Mutating a nanobody against a bacterial NIPSNAP family protein

The starting design was a 126-residue nanobody set against the helices of a bacterial NIPSNAP family protein, with its CDR3 reaching across to a neighbouring strand. All structures and outcomes here are model predictions, untested by experiment. Residues are numbered sequentially along each chain, not by an antibody scheme.

Target sequence: MVTCYLKYVIDPYKLNEFEEYGKMWIRLVNKLGGTHQGYFLPHEGANNIAYALFTFPSLAAYEEYRVKMALDAECQEAYKFAEETKCILSYERSFMRPIFE

Starting nanobody: QVQLVESGGGLVQAGGSLRLSCAASGRIDDDYAVGWFRQAQGKEREFVATIILLRGLTYYTNSVKGRFTISRDDATNTVYLQMNSLKPEDTAIYYCAAFDIGFHRISPSGRVKFYWGQGTQVTVSS

Folding the sequences together gives this model.
């Protein structure tokens, strides 16, 4: 199992747009074979940092997901939404080994 | 900077075969997938097949599984689409595309960038 860990730097004036973006991807990741573990938006602390976590059985499964995502029309709409709103300023993606129990 | 040149299109009778070639120039590294897309007249461009360059993993749309095979020749940096048991509904312009499926992105949104060839016509007559 591998967990994709995303740290986003967002525009704090566009938190509502970023929340919509996150809701799209929760559904889209689950649709395309991942297990989404949620988006985590600012509450107390930095007002412009958000996180997302989702898990795949392997890096190979993640590569297949990337192909499916690149070809999916709803994913392209979600990317277009982010590009038009400019709610995301930057991001960092890391892959981590999850432990349970 | 990736440049793609398709070849091998043409006219063929139903049940026949064709092999399309996509020659790539410029830098295509192991972070890329290369695939084939097609566009029938009056329809949207649709995915046909792709190969992930690092691992050679392949993915096909359902309507071509068992009939089409995508492969790569590492020595010539060429991707092939072998199309067997062709049907009239396979008639389309076939485009080669390269797209970055690696763990890096060039846009803040993370959208995958596509590089397209000019296309090659495949016509299947009954």
């Amino acid at each position: 199992m591998v967990t994709c860990y995303l740290k986003y730097v967002i525009d704090p004036y566009k938190l509502n747009e970023f929340e919509e973006y996150g809701k799209m991807w929760i559904r889209l990741v689950n649709k395309l074979g991942g297990t989404h573990q949620g988006y985590f938006l600012p509450h107390e602390g930095a007002n412009n940092i958000a996180y997302a976590l989702f898990t795949f059985p392997s890096l190979a499964a993640y590569e297949e997901y990337r192909v499916k995502m690149a070809l999916d029309a709803e994913c392209q709409e979600a990317y277009k939404f982010a590009e038009e709103t400019k709610c995301i300023l930057s991001y960092e993606r890391s892959f981590m080994r999850p432990i349970f129990e | 900077q990736v440049q793609l040149v398709e070849s091998g299109g043409g006219l063929v009778q139903a049940g026949g075969s064709l092999r399309l070639s996509c020659a790539a120039s410029g830098r295509i590294d192991d972070d890329y997938a290369v695939g084939w897309f097609r566009q029938a007249q009056g329809k949207e461009r649709e995915f046909v097949a792709t190969i992930i360059l690092l691992r050679g993993l392949t993915y096909y749309t359902n309507s071509v599984k068992g009939r089409f095979t995508i492969s790569r020749d590492d020595a010539t940096n060429t991707v092939y689409l072998q199309m067997n048991s062709l049907k009239p509904e396979d008639t389309a312009i076939y485009y080669c595309a390269a797209f970055d499926i690696g763990f890096h992105r060039i846009s803040p949104s993370g959208r995958v960038k596509f590089y397209w060839g000019q296309g090659t016509q495949v016509t299947v007559s009954s």

The binder's framework residues Phe37 and Phe47 rested on target Leu71. From CDR2, Ile52 lay against target Glu63 and Val67, Arg55 formed a salt bridge with Glu63, and Tyr59 leaned on target Lys68. In CDR3, Phe99, Val112 and Phe114 gathered around target Ala70, Ile101 covered Val67, and Phe103 met Tyr62 and Phe95. The backbones of binder Gly102 and Phe103 hydrogen-bonded to target Arg66 and Arg93, respectively, while binder Ser109 and Arg111 both engaged target Glu83.

The first round tried G110Y+V112L in CDR3, which presumably made the nanobody a poorer binder than the starting design. Binder Gly110 had only grazed target Tyr79 and Tyr91, and Val112 had sat on Ala70. With both enlarged, no reliable pose emerged. Crowding is plausible, but there were no contacts to show it, and the pair was dropped.

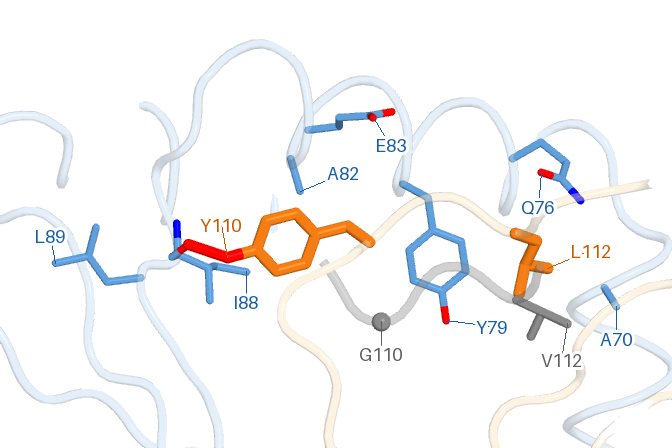
G110Y+V112L near target Ala70, Gln76, Tyr79 and Glu83, with old side chains in gray, new ones in orange and target residues in blue. Throughout, dashed lines are the polar contacts of just the one model drawn; a bond that most other predictions lack is treated as absent in the text.

With I106R+S109P, the predicted complex appeared more stable than the starting one. Neither residue at binder position 106 held a steady contact. Pro109 gave up the serine's hydrogen bond to target Glu83 and settled against Tyr91, while binder Thr50 and Leu57 picked up target Val67 and Ala60. A proline can stiffen a loop and stack on an aromatic ring, which may have helped, though the two mutations were not separated. This became the current lead.

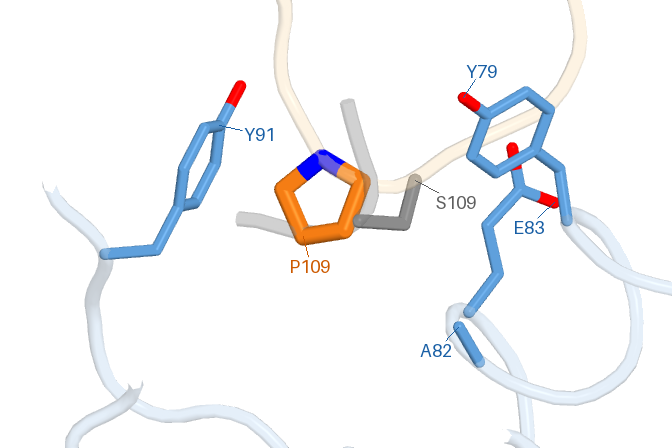
S109P with target Tyr79, Ala82, Glu83 and Tyr91.

The G102A+G110L variant was predicted to bind worse than the current lead. Binder Leu110 reached target Tyr79 and Tyr91, and CDR3 gained hydrogen bonds to the target's strand. However, Ala102 kept only the Arg93 backbone bond, losing the one to target Arg66, and binder Arg111 and Tyr59 left target Tyr79 and Lys68. The new contacts apparently did not repay the rearrangement.

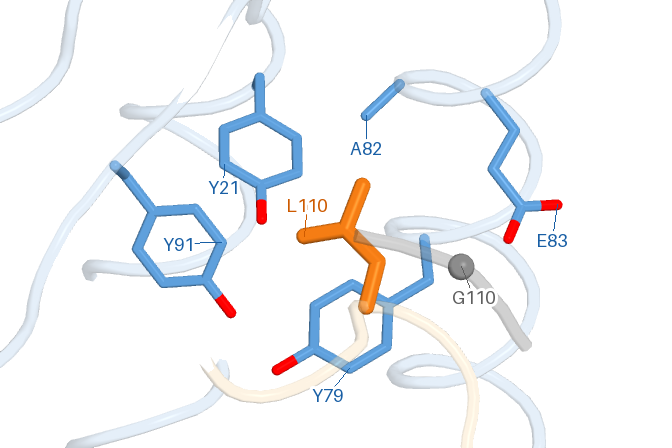
G110L with target Tyr21, Tyr79, Glu83 and Tyr91.

The I52T+F103L change seemed to help predicted binding. In CDR2, Thr52 let go of target Val67 but hydrogen-bonded to Glu63, offering the carboxylate a partner that isoleucine could not. In CDR3, Leu103 kept target Tyr62 and Glu63, exchanged Phe95 for Arg66, and made a backbone bond to Arg93. Binder Arg55 also settled onto target Leu59 and Ala60. Either mutation could be responsible, and both joined the current lead.

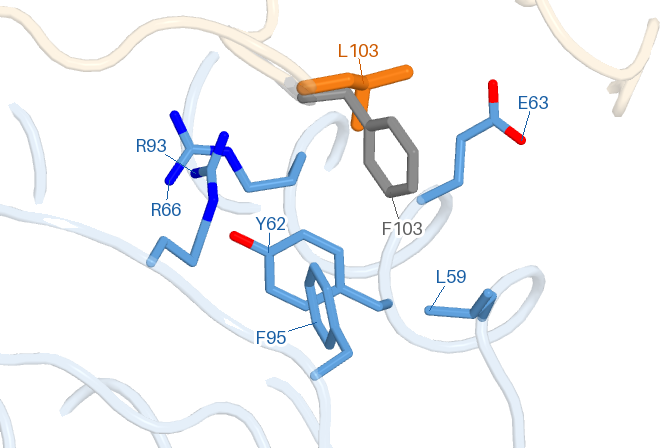
F103L with target Tyr62, Glu63, Arg66, Arg93 and Phe95.

Next came G102I+V112L, which was expected to make the binder far inferior to the current lead. Ile102 lost the glycine's backbone bond to target Arg93 and only brushed Arg66. Leu112 stayed on target Ala70 but lost the valine's packing and backbone bond with Gln76, and CDR2 shed contacts too. The larger side chains may have held the loop's backbone away from its partners.

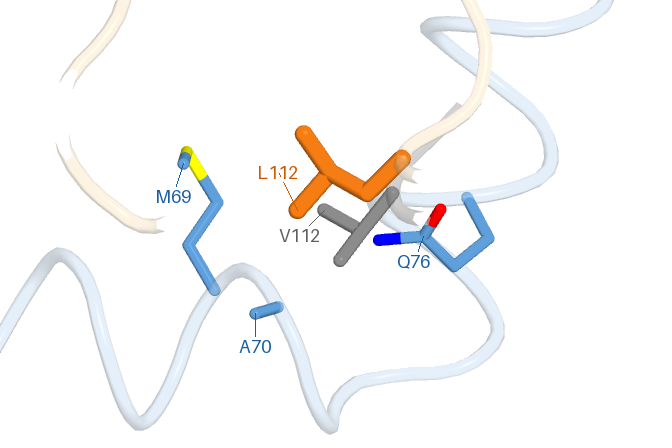
V112L with target Met69, Ala70 and Gln76.

Carrying I101K+S107I, the modelled complex looked less stable than the current lead. Binder Lys101 preserved the isoleucine's contacts with target Arg66 and Val67 and added a salt bridge to Glu63. Ile107 made a backbone bond to target Tyr91, which the serine had hardly reached. These gains do not explain the result, although placing a lysine beside the target's arginine could carry a cost.

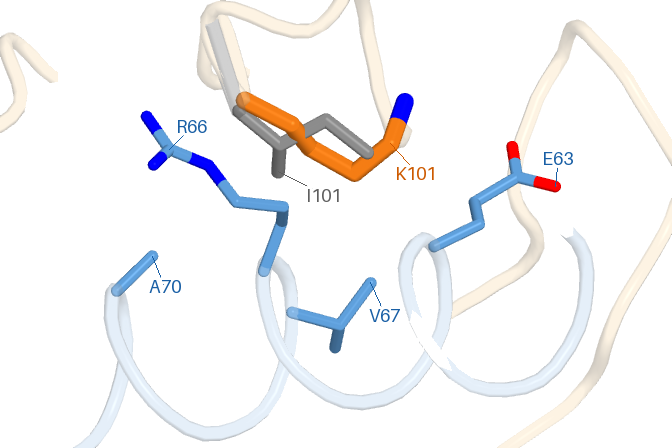
I101K with target Glu63, Arg66, Val67 and Ala70.

The R111D variant was predicted to bind far worse. Binder Arg111 had lain along target Gln76, Tyr79, Lys80 and Glu83, holding Glu83 through both a salt bridge and a backbone bond. Aspartate kept only a glancing touch on Tyr79. As a lone mutation, it showed how much this position mattered: the arginine's reach and its pairing with Glu83 seem to outweigh any repulsion from nearby Lys80.

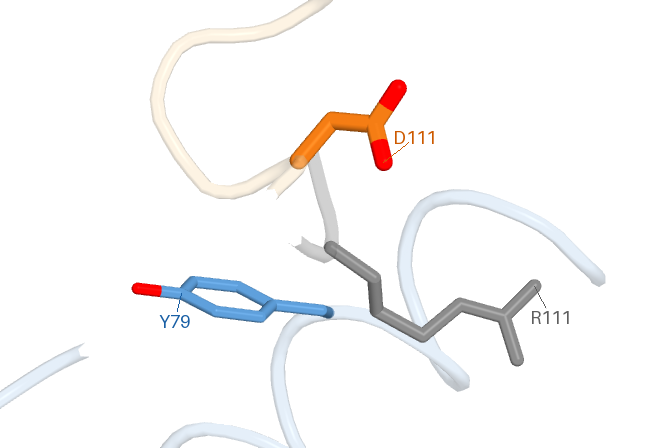
R111D near target Tyr79, with the old binder laid onto the new pose.

The I101V+G102R change appeared to hurt in the model. Binder Val101 retained the isoleucine's contacts with target Arg66 and Val67. Arg102, however, lost the backbone bond to target Arg93 and brought a positive charge near two target arginines, while binder Leu103 slipped off Tyr62 and Glu63. Suspicion falls on losing the glycine, though that was not tested alone.

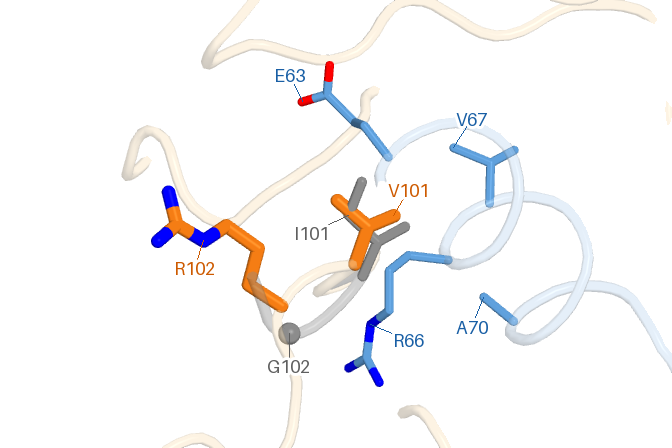
I101V+G102R with target Glu63, Arg66, Val67 and Ala70.

T52I+F114D presumably left the binder much weaker than the current lead, and no dependable pose was found. The pair removed the hydroxyl that bonded to target Glu63 and replaced a CDR3 ring resting on target Leu71 with a carboxylate. Since earlier designs had docked with Ile52, a charge at that hydrophobic contact is the likelier culprit.

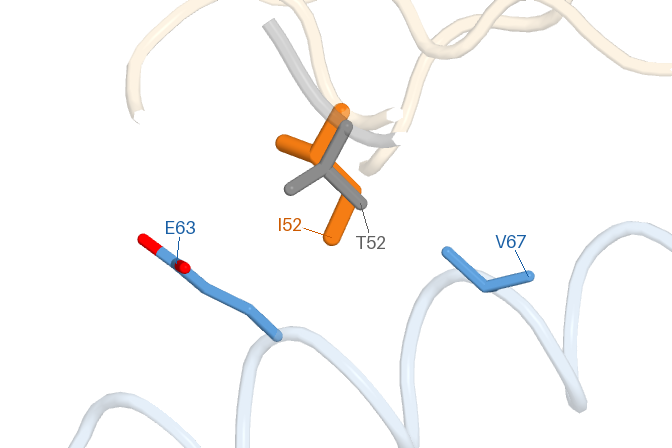
T52I with target Glu63 and Val67.

With T52D+V112Y, the computed complex appeared far less stable. Binder Asp52 put a negative charge beside target Glu63 where there had been a hydrogen bond. Tyr112 spread over target Met69, Ala70 and Tyr79 but abandoned Gln76, and binder Arg111 lost its hold on Gln76 and its backbone bond to Glu83. Repulsion and excess bulk may both have contributed.

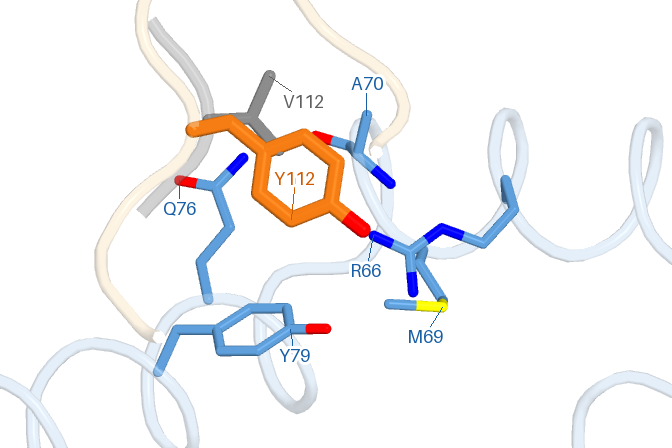
V112Y with target Met69, Ala70, Gln76 and Tyr79.

The L57Y variant was expected to bind less well than the current lead. In CDR2, the tyrosine touched the same target residues as the leucine, Ala60 and Glu63. Binder Arg55 lost target Ala60, while binder Thr50 and Phe99 regained Val67. The contacts offer no clear reason, beyond the larger ring finding no new partner.

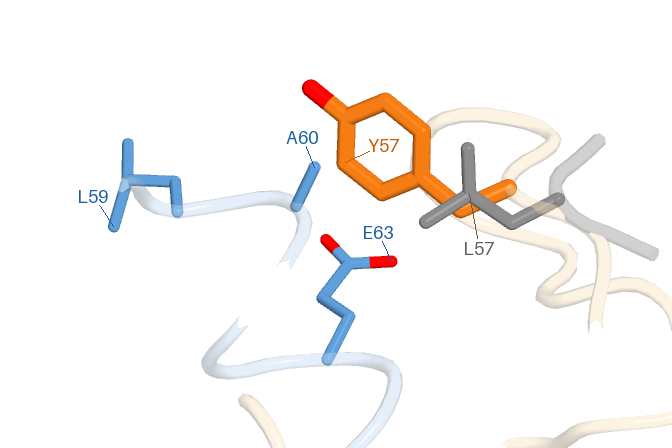
L57Y with target Leu59, Ala60 and Glu63.

The T50W+I101W change seemed very damaging to predicted binding. Binder Thr50 had just skimmed target Val67, and Ile101 had lain on Arg66 and Val67 with a backbone bond to Arg66. The variant had no convincing pose, perhaps because two tryptophans could not fit over the same stretch of helix.

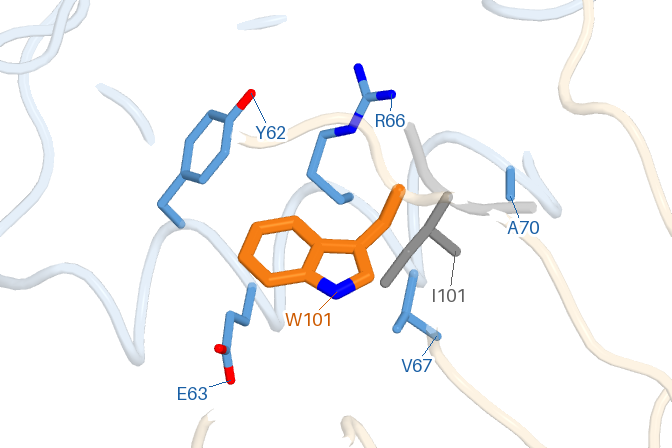
I101W with target Tyr62, Glu63, Arg66 and Val67.

L103R+R111K presumably made the binder inferior to the current lead. Arg103 held no steady contact where leucine had met target Tyr62, Glu63 and Arg66, and binder Gly102 lost its bond to Arg93. Lys111 still touched target Gln76 and Lys80 but lost Tyr79 and Glu83. Keeping the positive charge did not preserve the salt bridge in this pair, suggesting that arginine's length and shape also count.

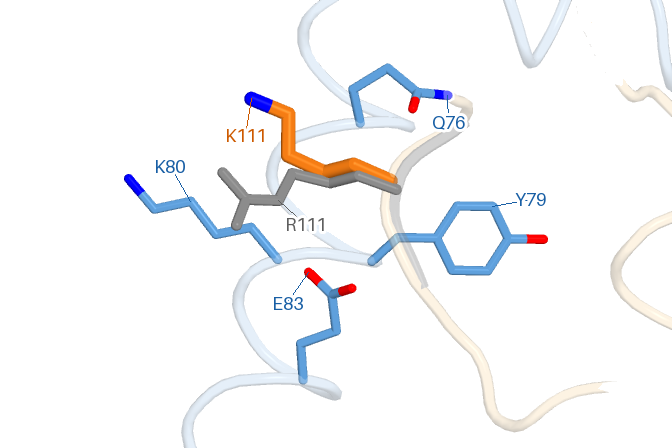
R111K with target Gln76, Tyr79, Lys80 and Glu83.

Carrying T52L+R106S, the predicted complex appeared less stable. Binder Leu52 lay against target Glu63 and Val67 without the threonine's hydrogen bond, and binder Arg55 lost its packing on target Leu59, Ala60 and Glu63. Position 106 had no steady partner before or after, so the visible damage lay in CDR2, consistent with a preference for threonine at 52.

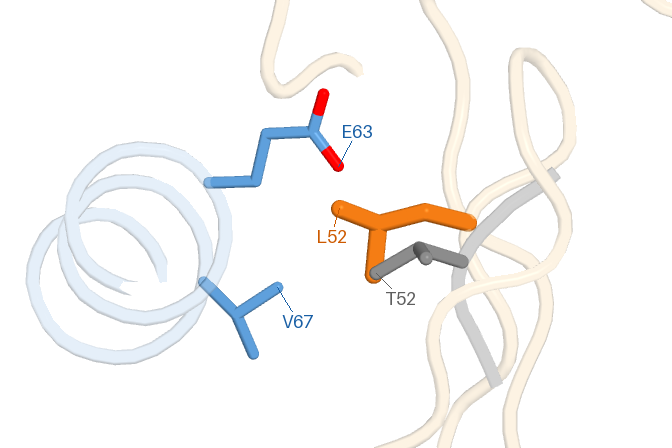
T52L with target Glu63 and Val67.

The S107G+V112T variant was predicted to bind better. Binder Gly107, like the serine, only brushed target Tyr91. Thr112, close to valine in size, kept the contact with target Ala70 and the backbone bond to Gln76, and traded packing on Gln76 for a side-chain hydrogen bond. That is an appealing explanation, but the glycine's flexibility may also have contributed. Both were carried forward.

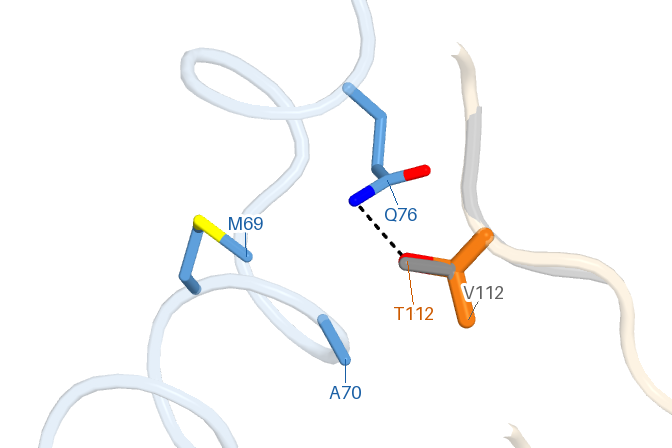
V112T with target Met69, Ala70 and Gln76.

The P108T change seemed to improve modelled binding. Binder Thr108 lightly touched target Ile88, Leu89 and Tyr91, as the proline had, and now Ser90 too. Elsewhere, binder Arg105 paired backbone to backbone with target Arg93, replacing the bond from Leu103, while binder Gly102 regained Arg66 and Tyr59 regained Lys68. Removing the proline probably let the loop lie better along the strand, and the mutation was kept.

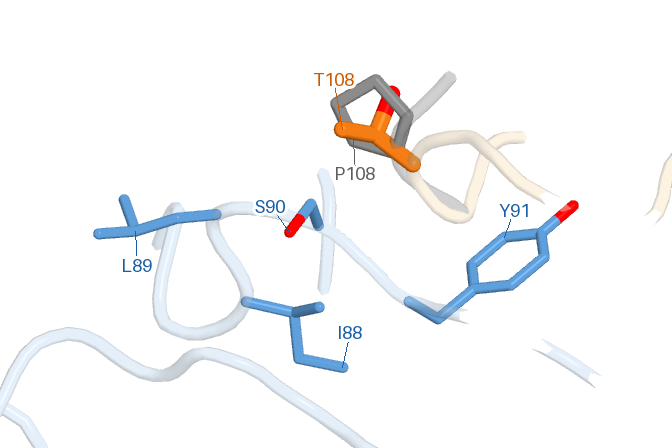
P108T with target Ile88, Leu89, Ser90 and Tyr91.

That design was the best overall, carrying I52T+F103L+I106R+S107G+P108T+S109P+V112T. It was predicted to bind far better than the start, with a confidently modelled interface. In it, binder Arg106 formed a salt bridge with target Glu92, and Gly107 paired with the backbone of target Tyr91.

Final nanobody: QVQLVESGGGLVQAGGSLRLSCAASGRIDDDYAVGWFRQAQGKEREFVATITLLRGLTYYTNSVKGRFTISRDDATNTVYLQMNSLKPEDTAIYYCAAFDIGLHRRGTPGRTKFYWGQGTQVTVSS

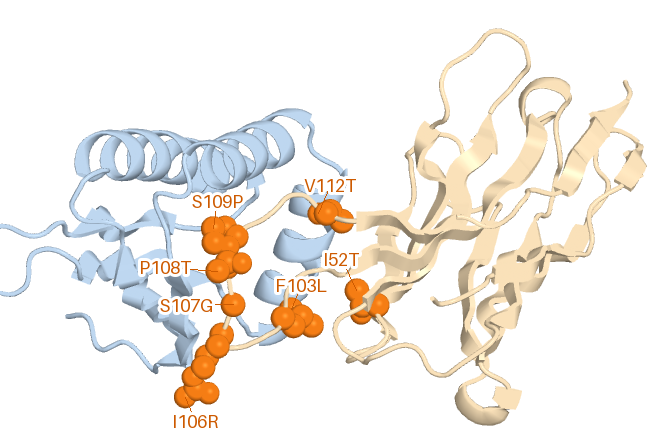
The whole final complex, with the target in pale blue, the binder in pale orange and side chains that differ from the start as orange spheres.

Against this target, the predictions favor hydrophobic cover for its Val67, Ala70 and Leu71, supplied by binder Phe37, Phe47, Phe99, Ile101 and Phe114, with polar partners on either side. Target Glu63 suits a small hydroxyl at binder position 52 together with Arg55, target Gln76 suits threonine at 112, and target Glu83 suits arginine at 111. They also favor a CDR3 that can offer its backbone to the strand from target Tyr91 to Arg93, with glycine at 102 and 107, leucine at 103, arginine at 106, threonine at 108 and proline at 109.

The predictions disfavor acidic residues at binder positions 52, 111 and 114, arginine at 103, tyrosine at 57, and added bulk at 102, 110 and 112 or at 50 and 101 together. Only the preferences at 57, 108 and 111 rest on single mutations; the others are inferred from pairs or from contacts. Throughout, extra contacts were no guarantee of a better prediction, and the favored designs mostly used modest side chains that kept the backbone close to the target.